Shaping a nanobody interface on quinol monooxygenase YgiN

A proline set in a strand of YgiN, a quinol monooxygenase from Bacteroidota, offers its nonpolar ring to an approaching binder. Together with nearby leucines, alanines and a methionine, it forms a hydrophobic patch spanning strand and helix, bordered by a more polar helical stretch that carries acidic side chains. The binder here is a nanobody of 116 residues. Every structure and outcome below comes from a prediction model, and none has been measured in a binding experiment.

Target sequence: MQQLTLAIKFTAPAEKREEFKQILTDLFITISNEKNFVNATIHEGIQNINEFLVYETWNDNLGDFLSIQMKKPYAVQFESTLDALKIVREPAAYSPFAHFGTHKISE

Starting nanobody sequence: QVQLVESGGGLVQPRGSLRLSCAASGFISIISATSWYRQAPGKEREMVSTIWKLFSYTNYSDSVKGRFTISRDNAKNTVYLHMNSLKPEDTAVYYCNAIAGDDEPWGQGTQVTVSS

The predicted pose of the binder on its target:
Amino acid sequence: MQQLTLAIKFTAPAEKREEFKQILTDLFITISNEKNFVNATIHEGIQNINEFLVYETWNDNLGDFLSIQMKKPYAVQFESTLDALKIVREPAAYSPFAHFGTHKISE
Amino acid sequence: QVQLVESGGGLVQPRGSLRLSCAASGFISIISATSWYRQAPGKEREMVSTIWKLFSYTNYSDSVKGRFTISRDNAKNTVYLHMNSLKPEDTAVYYCNAIAGDDEPWGQGTQVTVSS
Repeated sequence: MQQLTLAIKFTAPAEKREEFKQILTDLFITISNEKNFVNATIHEGIQNINEFLVYETWNDNLGDFLSIQMKKPYAVQFESTLDALKIVREPAAYSPFAHFGTHKISE
Repeated sequence: QVQLVESGGGLVQPRGSLRLSCAASGFISIISATSWYRQAPGKEREMVSTIWKLFSYTNYSDSVKGRFTISRDNAKNTVYLHMNSLKPEDTAVYYCNAIAGDDEPWGQGTQVTVSS
């Protein structure tokens, strides 16, 4: 079973940051129901509060992830939203080889 | 709405090269992937190569790996298919396709003929 981790930084215009934060949260509520989804953590920037980091892991490889997930209606809508809100995206992909700890927010 | 126009087809000798172009216009910002497909006479349309917006990830059918290269020029809103080491079995109408929101537009097709 192959796993894929994406580390995606987003930078929102200051006036759109609260709206985008909610959009990201809602997106991952939907995404978390996907069969191949493993987990994700969404972070706000400490040095720049307009930056967000999504760290997400899937039971997939990059090619299949793109061909499956990028065709989903919520993914299509998210692409349009990034363009409309002028969100800058800097994606990176990784192959995880070790995991430590348990991470929960708000508990 | 997105429109796609192919160009660059023609007649070429075996082992020759061609470059196909797929120019996009309209709401190009919503294009998440651009693909080349081909259809030979009497055969079903088959995927040749895809380039994804995210990561500029590319994939190829086994029949063209190592011979064809897909690339994108964002300044010109154009995706290219560089075809090298052409064979008679590469003879087909080549179509450009995009994933563009809820729409999957196709170009008109461009004929590639590799003489035997």

Residues are numbered sequentially along each chain, without an antibody numbering scheme. In the starting model, the nanobody's CDR2 loop lays W52, L54, F55 and Y57 on the hydrophobic patch, while S29 in CDR1 meets target D83 and I99 in CDR3 meets target K71. All edits are to the nanobody. Each variant is built from and compared with the baseline, meaning the best design so far.

The first variant combines I28T and I30G in CDR1 with S56D in CDR2. Of the original residues, only I30 reaches the target, grazing S80. The combination is predicted to be neutral and is not kept. None of the new residues makes a lasting contact, so these positions seem to contribute little in this setting.

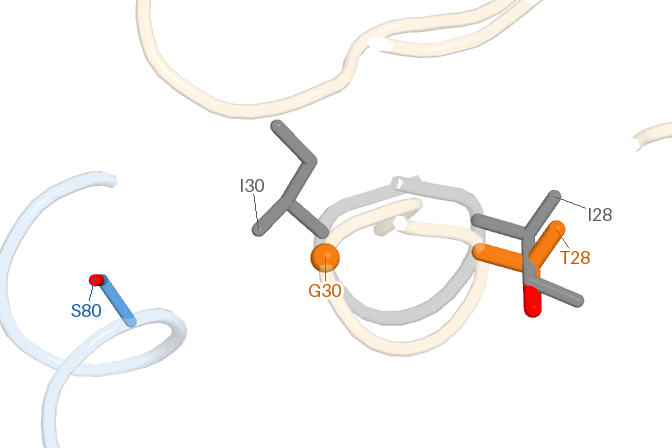
The I30G and I28T edits near target S80, with old side chains in gray, new ones in orange and target residues in blue. Each close-up shows one of several predicted models, with close polar atoms joined by dashes; the text goes by what most predictions agree on, which may be fewer bonds.

Next, S29E is paired with L54V. S29 hydrogen-bonds to target D83, and L54 rests against target L66, R89 and P91. This pair is predicted to be strongly deleterious, and the model can no longer place the nanobody reliably. Glutamate may be repelled by D83, and the shorter valine may fall short of leucine's partners, but the effects cannot be separated.

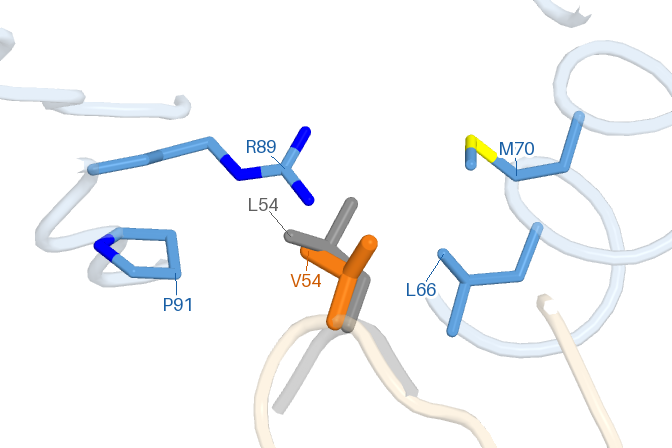
The L54V edit with target L66, M70, R89 and P91.

Y57K replaces a ring that lies along target L62, G63 and L66, while D102R changes a CDR3 residue with no regular partner. The prediction is deleterious. K57 still reaches the leucines but leaves G63. Glycine exposes a flat stretch of helix, which a ring probably covers better than a flexible chain.

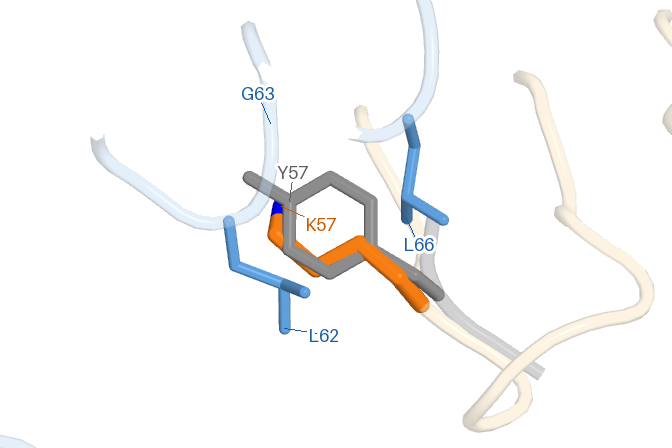
The Y57K edit beside target L62, G63 and L66.

Another variant carries F55Y, Y57W and G101R. F55 sits among target L6, L62, P91, A92 and A93, Y57 covers the adjoining helix, and G101 brushes target V76. Together the edits are predicted to be strongly deleterious, with no dependable binding orientation. An added hydroxyl in nonpolar surroundings and a bulkier ring nearby are both plausible causes.

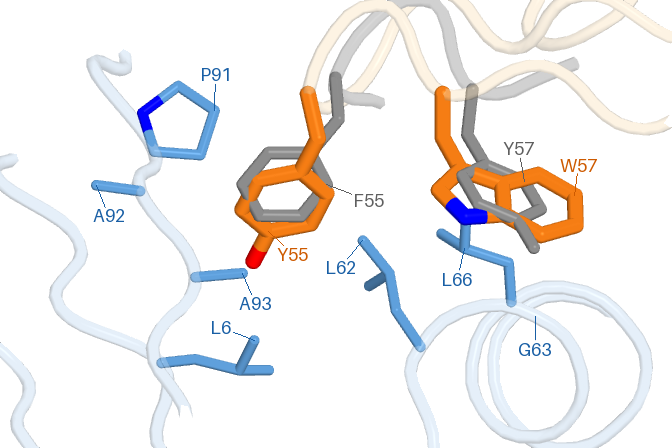
The F55Y and Y57W edits with target L6, L62, G63, L66 and P91 to A93.

G101R is then combined with I30N and Y57F. In the baseline, G101 and I30 lightly touch target V76 and S80, respectively, and Y57 lies over target G63 and its neighboring leucines. This variant is predicted to be deleterious. Yet F57 keeps the tyrosine's partners, N30 hydrogen-bonds to target S80, and L54 gains target M70. R101 lies along target V76, Q77 and S80, with a hydrogen bond to Q77. These contacts do not explain the loss.

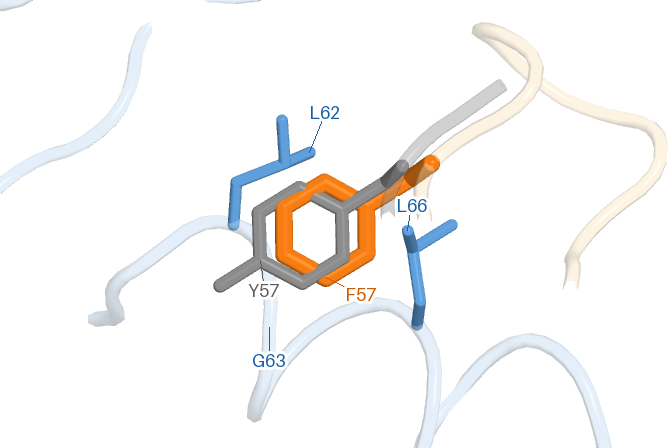
The Y57F edit against target L62, G63 and L66.

Y57F also appears with S29G and I99A, which shorten the residues touching target D83 and K71. The predicted effect is again deleterious. F57 stays on the helix, but G29 only skims target E79 and D83, A99 loses its hold, and W52 slips off target M70. Losses around the rim may be responsible, although the missing tyrosine hydroxyl, shared with the previous variant, could also matter.

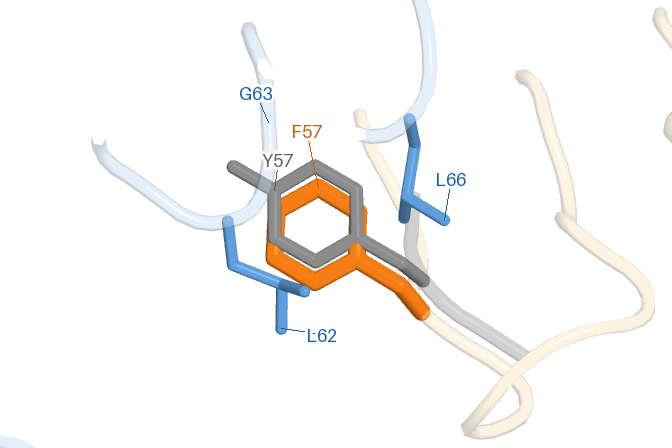
Tyrosine and phenylalanine in the Y57F edit, with target L62, G63 and L66.

The next edits are I30G, S32A and G101A, at positions that make only glancing contact with target S80, M70 and V76, respectively. This set is predicted to be beneficial and becomes the baseline. The G30 backbone hydrogen-bonds to target D83, A32 settles against target V76, and A101 skims target V76, Q77 and S80. Elsewhere, W52 gains target K71, and K53 forms a salt bridge with target D83 and a hydrogen bond to the backbone of target E79. Small residues may let the loops sit closer to the helix. Since I30G was also part of a neutral variant, any benefit from it seems to depend on the accompanying edits.

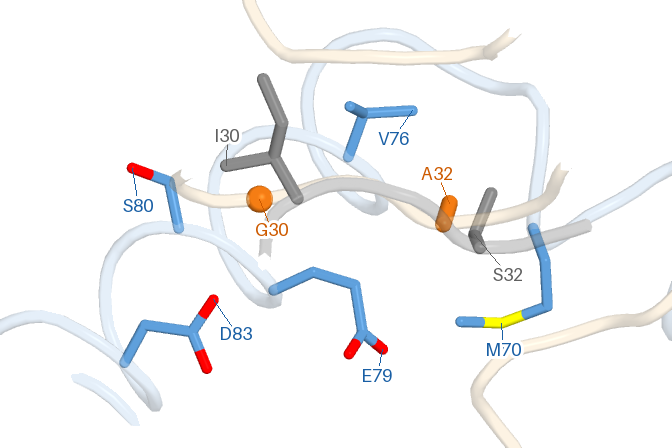
The I30G and S32A edits with target M70, V76, E79, S80 and D83.

On this baseline, F55L alters the ring lodged between target L6, L62 and P91 to A93, and I99E alters a side chain now touching target K71 and V76. The pair is predicted to be deleterious. L55 no longer reaches target L6 or A93, and K53 loses its hydrogen bond to the target backbone. E99 makes only faint contact and forms no salt bridge with K71. Both edits appear to give up nonpolar packing without compensation.

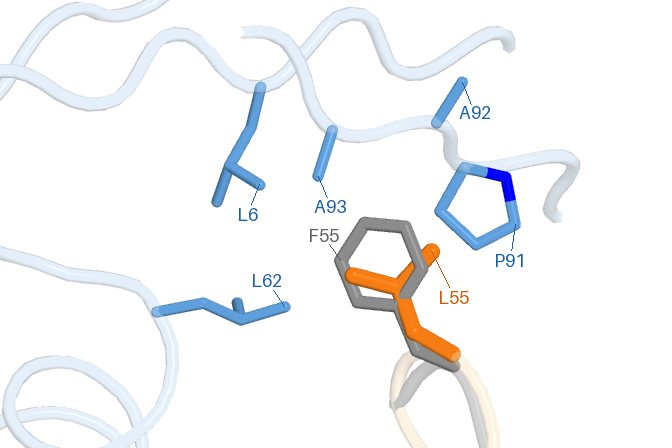
The F55L edit among target L6, L62, P91, A92 and A93.

G30E, L54M and A100P follow. G30 bonds through its backbone to target D83, L54 contacts target L66, M70, R89 and P91, and A100 grazes target V76. The model predicts a deleterious effect. E30 trades its hydrogen bond for contact with V76, and M54 loses P91. W52 also leaves target K71, while K53 loses its links to target D83 and the E79 backbone. A carboxylate near this acidic helix may displace the neighboring loops.

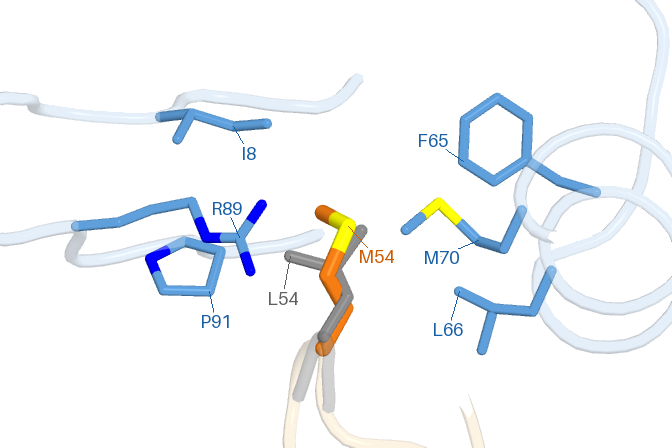
The L54M edit with target I8, F65, L66, M70, R89 and P91.

S29G and K53N change two polar residues. S29 now hydrogen-bonds to target S80, and K53 forms salt bridges with target E79 and D83 while lying close to the positive target R89. The outcome is predicted to be neutral, so the baseline stands. N53 hydrogen-bonds to E79, G29 makes only light contact, and G30 loses its bond to D83. The lysine's salt bridges may be worth less than they appear, perhaps because repulsion from R89 offsets them.

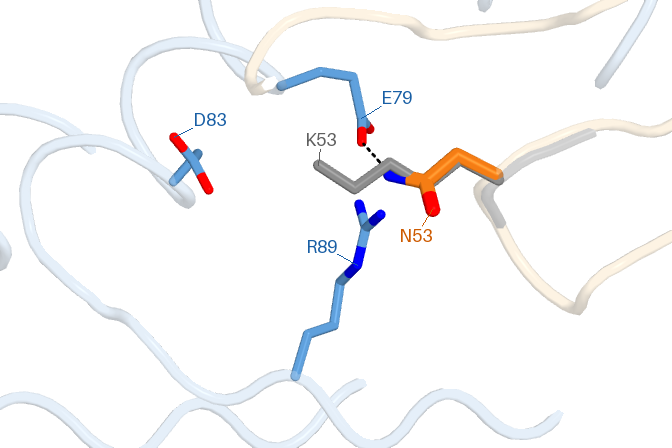
The K53N edit near target E79, D83 and R89.

L54I and F55Y modify adjacent residues that both rest on target P91 and the nonpolar surface around it. Though chemically conservative, they are predicted to be strongly deleterious, and no reliable complex emerges. Isoleucine branches close to the backbone, as valine does, and tyrosine adds a hydroxyl that may be costly to bury. Each feature also occurs in an earlier variant that could not be placed, but neither is tested alone.

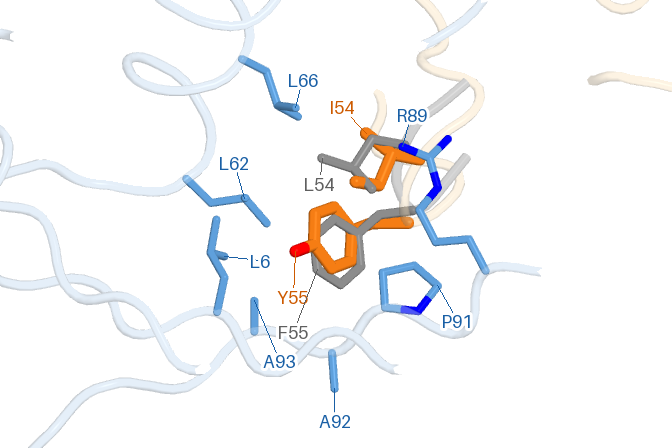
The F55Y and L54I edits with target L6, L62, L66, R89 and P91 to A93.

A further variant introduces G30P, A32Y and Y57L. The old residues supply the backbone bond to target D83, the contact with target V76 and the cover over target L62, G63 and L66. The prediction is strongly deleterious, leaving the nanobody's position uncertain. Proline has no backbone NH to donate, tyrosine may not fit where alanine does, and leucine lacks a flat face, so any of the three could contribute.

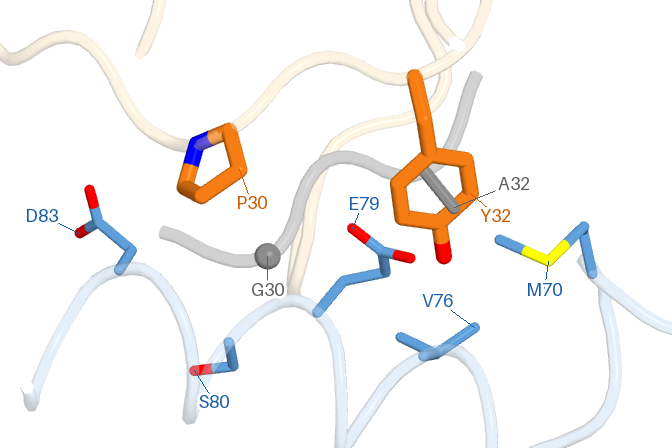
The A32Y and G30P edits with target M70, V76, E79, S80 and D83.

S29R, W52L and K53Y come next. S29 bonds to target S80, W52 spans target L66, S67, M70 and K71, and K53 pairs with target E79 and D83. These edits are predicted to be deleterious. L52 retains only L66, Y53 finds no stable partner, and R29 merely brushes the helix, although F55 gains contact with L66. Leucine is probably too small to stand in for the broad ring, and the lost polar bonds may add to the cost.

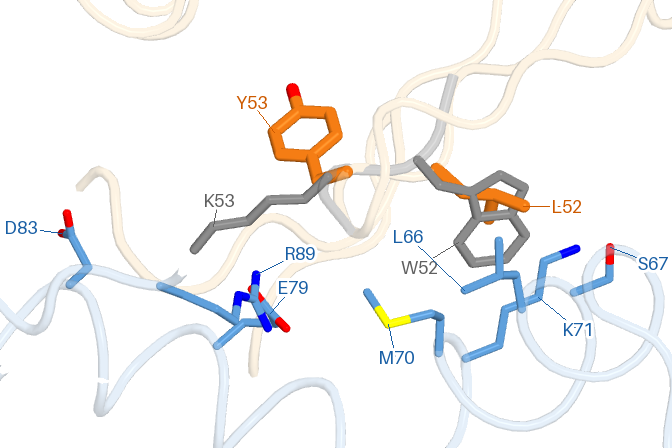
The W52L and K53Y edits with target L66, S67, M70, K71, E79, D83 and R89.

W52Y and K53S address the same CDR2 pair, the ring on target L66, S67, M70 and K71 and the lysine between target E79, D83 and R89. This variant is predicted to be beneficial, and both edits enter the baseline. Y52 keeps L66, S67 and M70, while S53 hydrogen-bonds to E79. A reasonable inference is that tyrosine preserves the useful aromatic packing while serine holds E79 without bringing a positive charge near R89. Their separate shares are unknown.

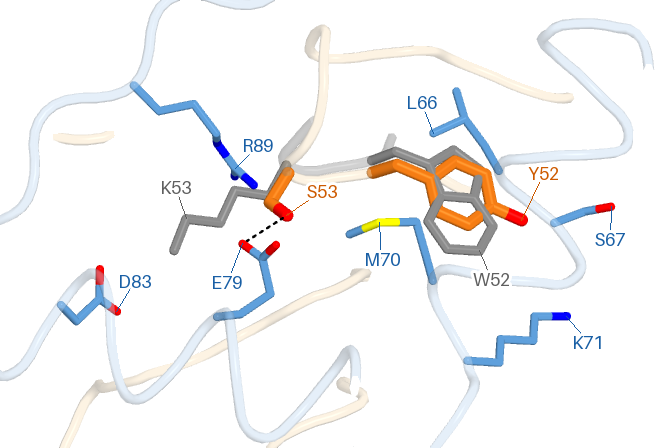
The W52Y and K53S edits with target L66, S67, M70, K71, E79, D83 and R89.

Y52F and Y57P then replace the tyrosines lying along the target helix, one on L66, S67 and M70 and the other on L62, G63 and L66. A strongly deleterious effect is predicted. F52 keeps the same partners and F55 adds target L66, but P57 drops out of the interface. Proline is the likelier cause, since it both removes the aromatic surface and constrains the backbone.

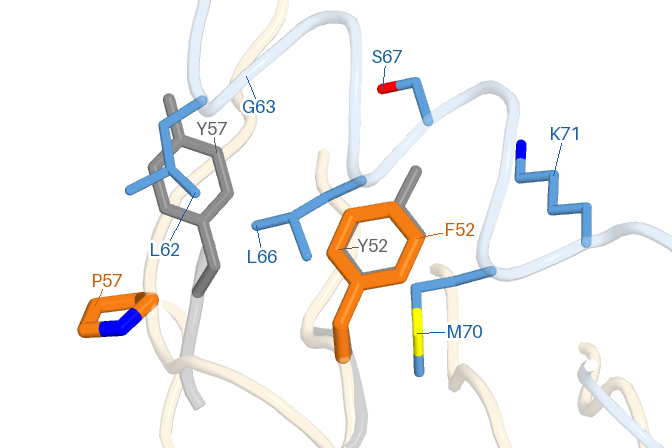
The Y52F and Y57P edits along target L62, G63, L66, S67, M70 and K71.

F55V, I99V and A101Y are tried together. F55 occupies its site by target P91, I99 touches target K71 and V76, and A101 now rests on target Q77. The variant is predicted to be strongly deleterious. V55 contacts target L62, L66 and P91 but misses L6, A92 and A93. V99 loses V76, A32 shifts from V76 to target M70, and Y101 gains no new partner. The smaller valines probably leave nonpolar surface poorly covered.

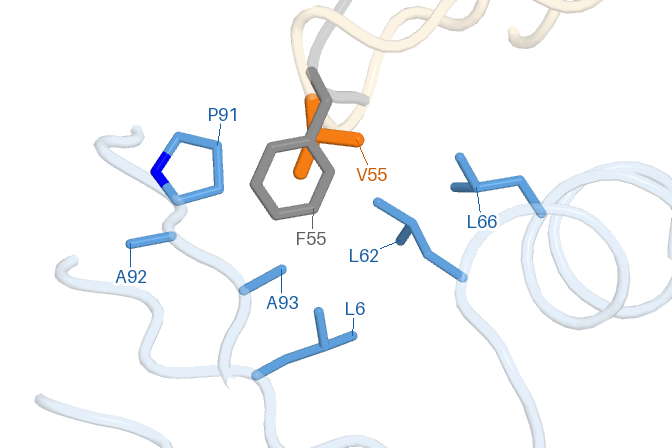
The F55V edit with target L6, L62, L66, P91, A92 and A93.

G30R and I99K put positive charges at the glycine bonded to target D83 and the isoleucine on target K71 and V76. They too are predicted to be strongly deleterious. R30 gains a salt bridge to target E79 but approaches target R89, and the backbone bond to D83 disappears, as does the bond from S29 to target S80. K99 leaves V76 and remains beside the positive K71. The new salt bridge apparently cannot repay these disruptions.

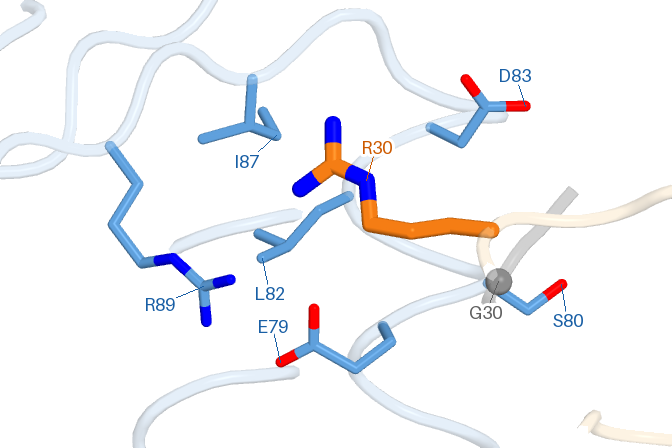
The G30R edit with target E79, S80, L82, D83, I87 and R89.

Y52E and F55G exchange the ring on target L66, S67 and M70 for a carboxylate, and the ring by target L6, L62 and P91 to A93 for glycine. The predicted result is strongly deleterious, with no trustworthy arrangement of the complex. Removing so much aromatic surface probably leaves too little to seat CDR2.

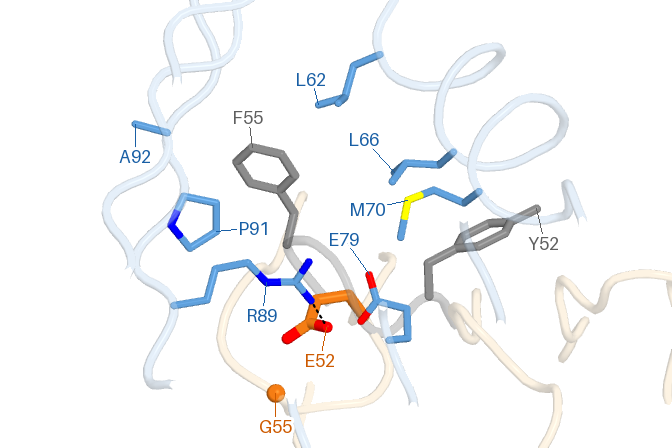
The Y52E and F55G edits with target L62, L66, M70, E79, R89, P91 and A92.

S53H, L54D and A100M alter the serine bonded to target E79, the leucine against target L66, M70, R89 and P91, and an alanine grazing target V76. This set is predicted to be strongly deleterious, and the model again settles on no clear placement. Burying aspartate among largely nonpolar neighbors is a likely penalty even with R89 nearby, although the two larger side chains may also interfere.

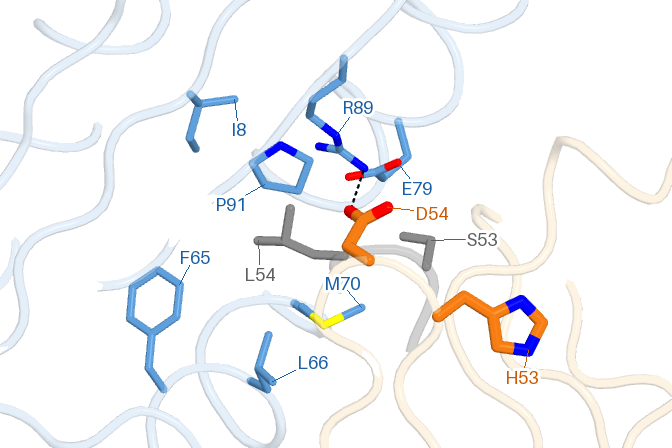
The L54D and S53H edits with target I8, F65, L66, M70, E79, R89 and P91.

The best design overall carries I30G, S32A, W52Y, K53S and G101A. It is predicted to be a large improvement on the starting nanobody, and its interface is modelled with moderate confidence.

Final nanobody sequence: QVQLVESGGGLVQPRGSLRLSCAASGFISGIAATSWYRQAPGKEREMVSTIYSLFSYTNYSDSVKGRFTISRDNAKNTVYLHMNSLKPEDTAVYYCNAIAADDEPWGQGTQVTVSS

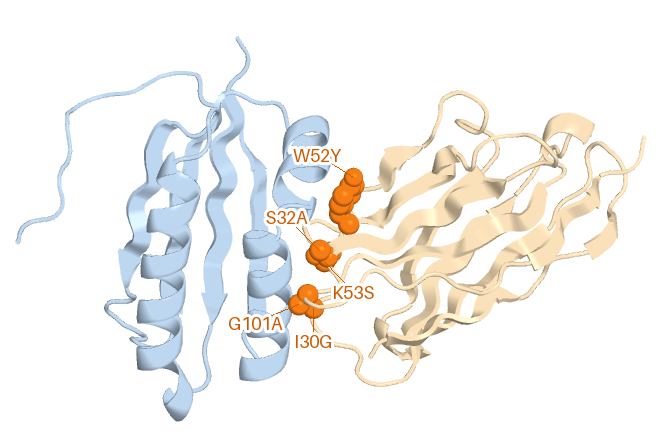
The whole final complex, with the target in pale blue, the nanobody in pale orange and side chains that differ from the start as orange spheres.

Against this target, the predictions favor an interface carried by a hydrophobic CDR2. Nanobody position 55 prefers phenylalanine, which reaches target L6, L62 and P91 to A93, and position 54 prefers leucine, against target L66, M70, R89 and P91. Positions 52 and 57 favor aromatic rings along the helix from target L62 to M70, with tyrosine at both in the best design. Every variant that changes 54, 55 or 57 fares worse, although each also carries other edits.

Around that core, the predictions favor small residues that can approach the polar helix: serines at 29 and 53 for target S80 and E79, glycine at 30 for a backbone bond to target D83, and alanines at 32 and 101 for target V76 and Q77. Isoleucine suits position 99, against target K71 and V76. The changes to avoid, on this computed evidence, are replacing the CDR2 rings with nonaromatic residues, adding a hydroxyl at 55, branching near the backbone at 54, placing proline at 30 or 57, and introducing charge on the hydrophobic patch or at 30 and 99, even where an opposite charge lies within reach.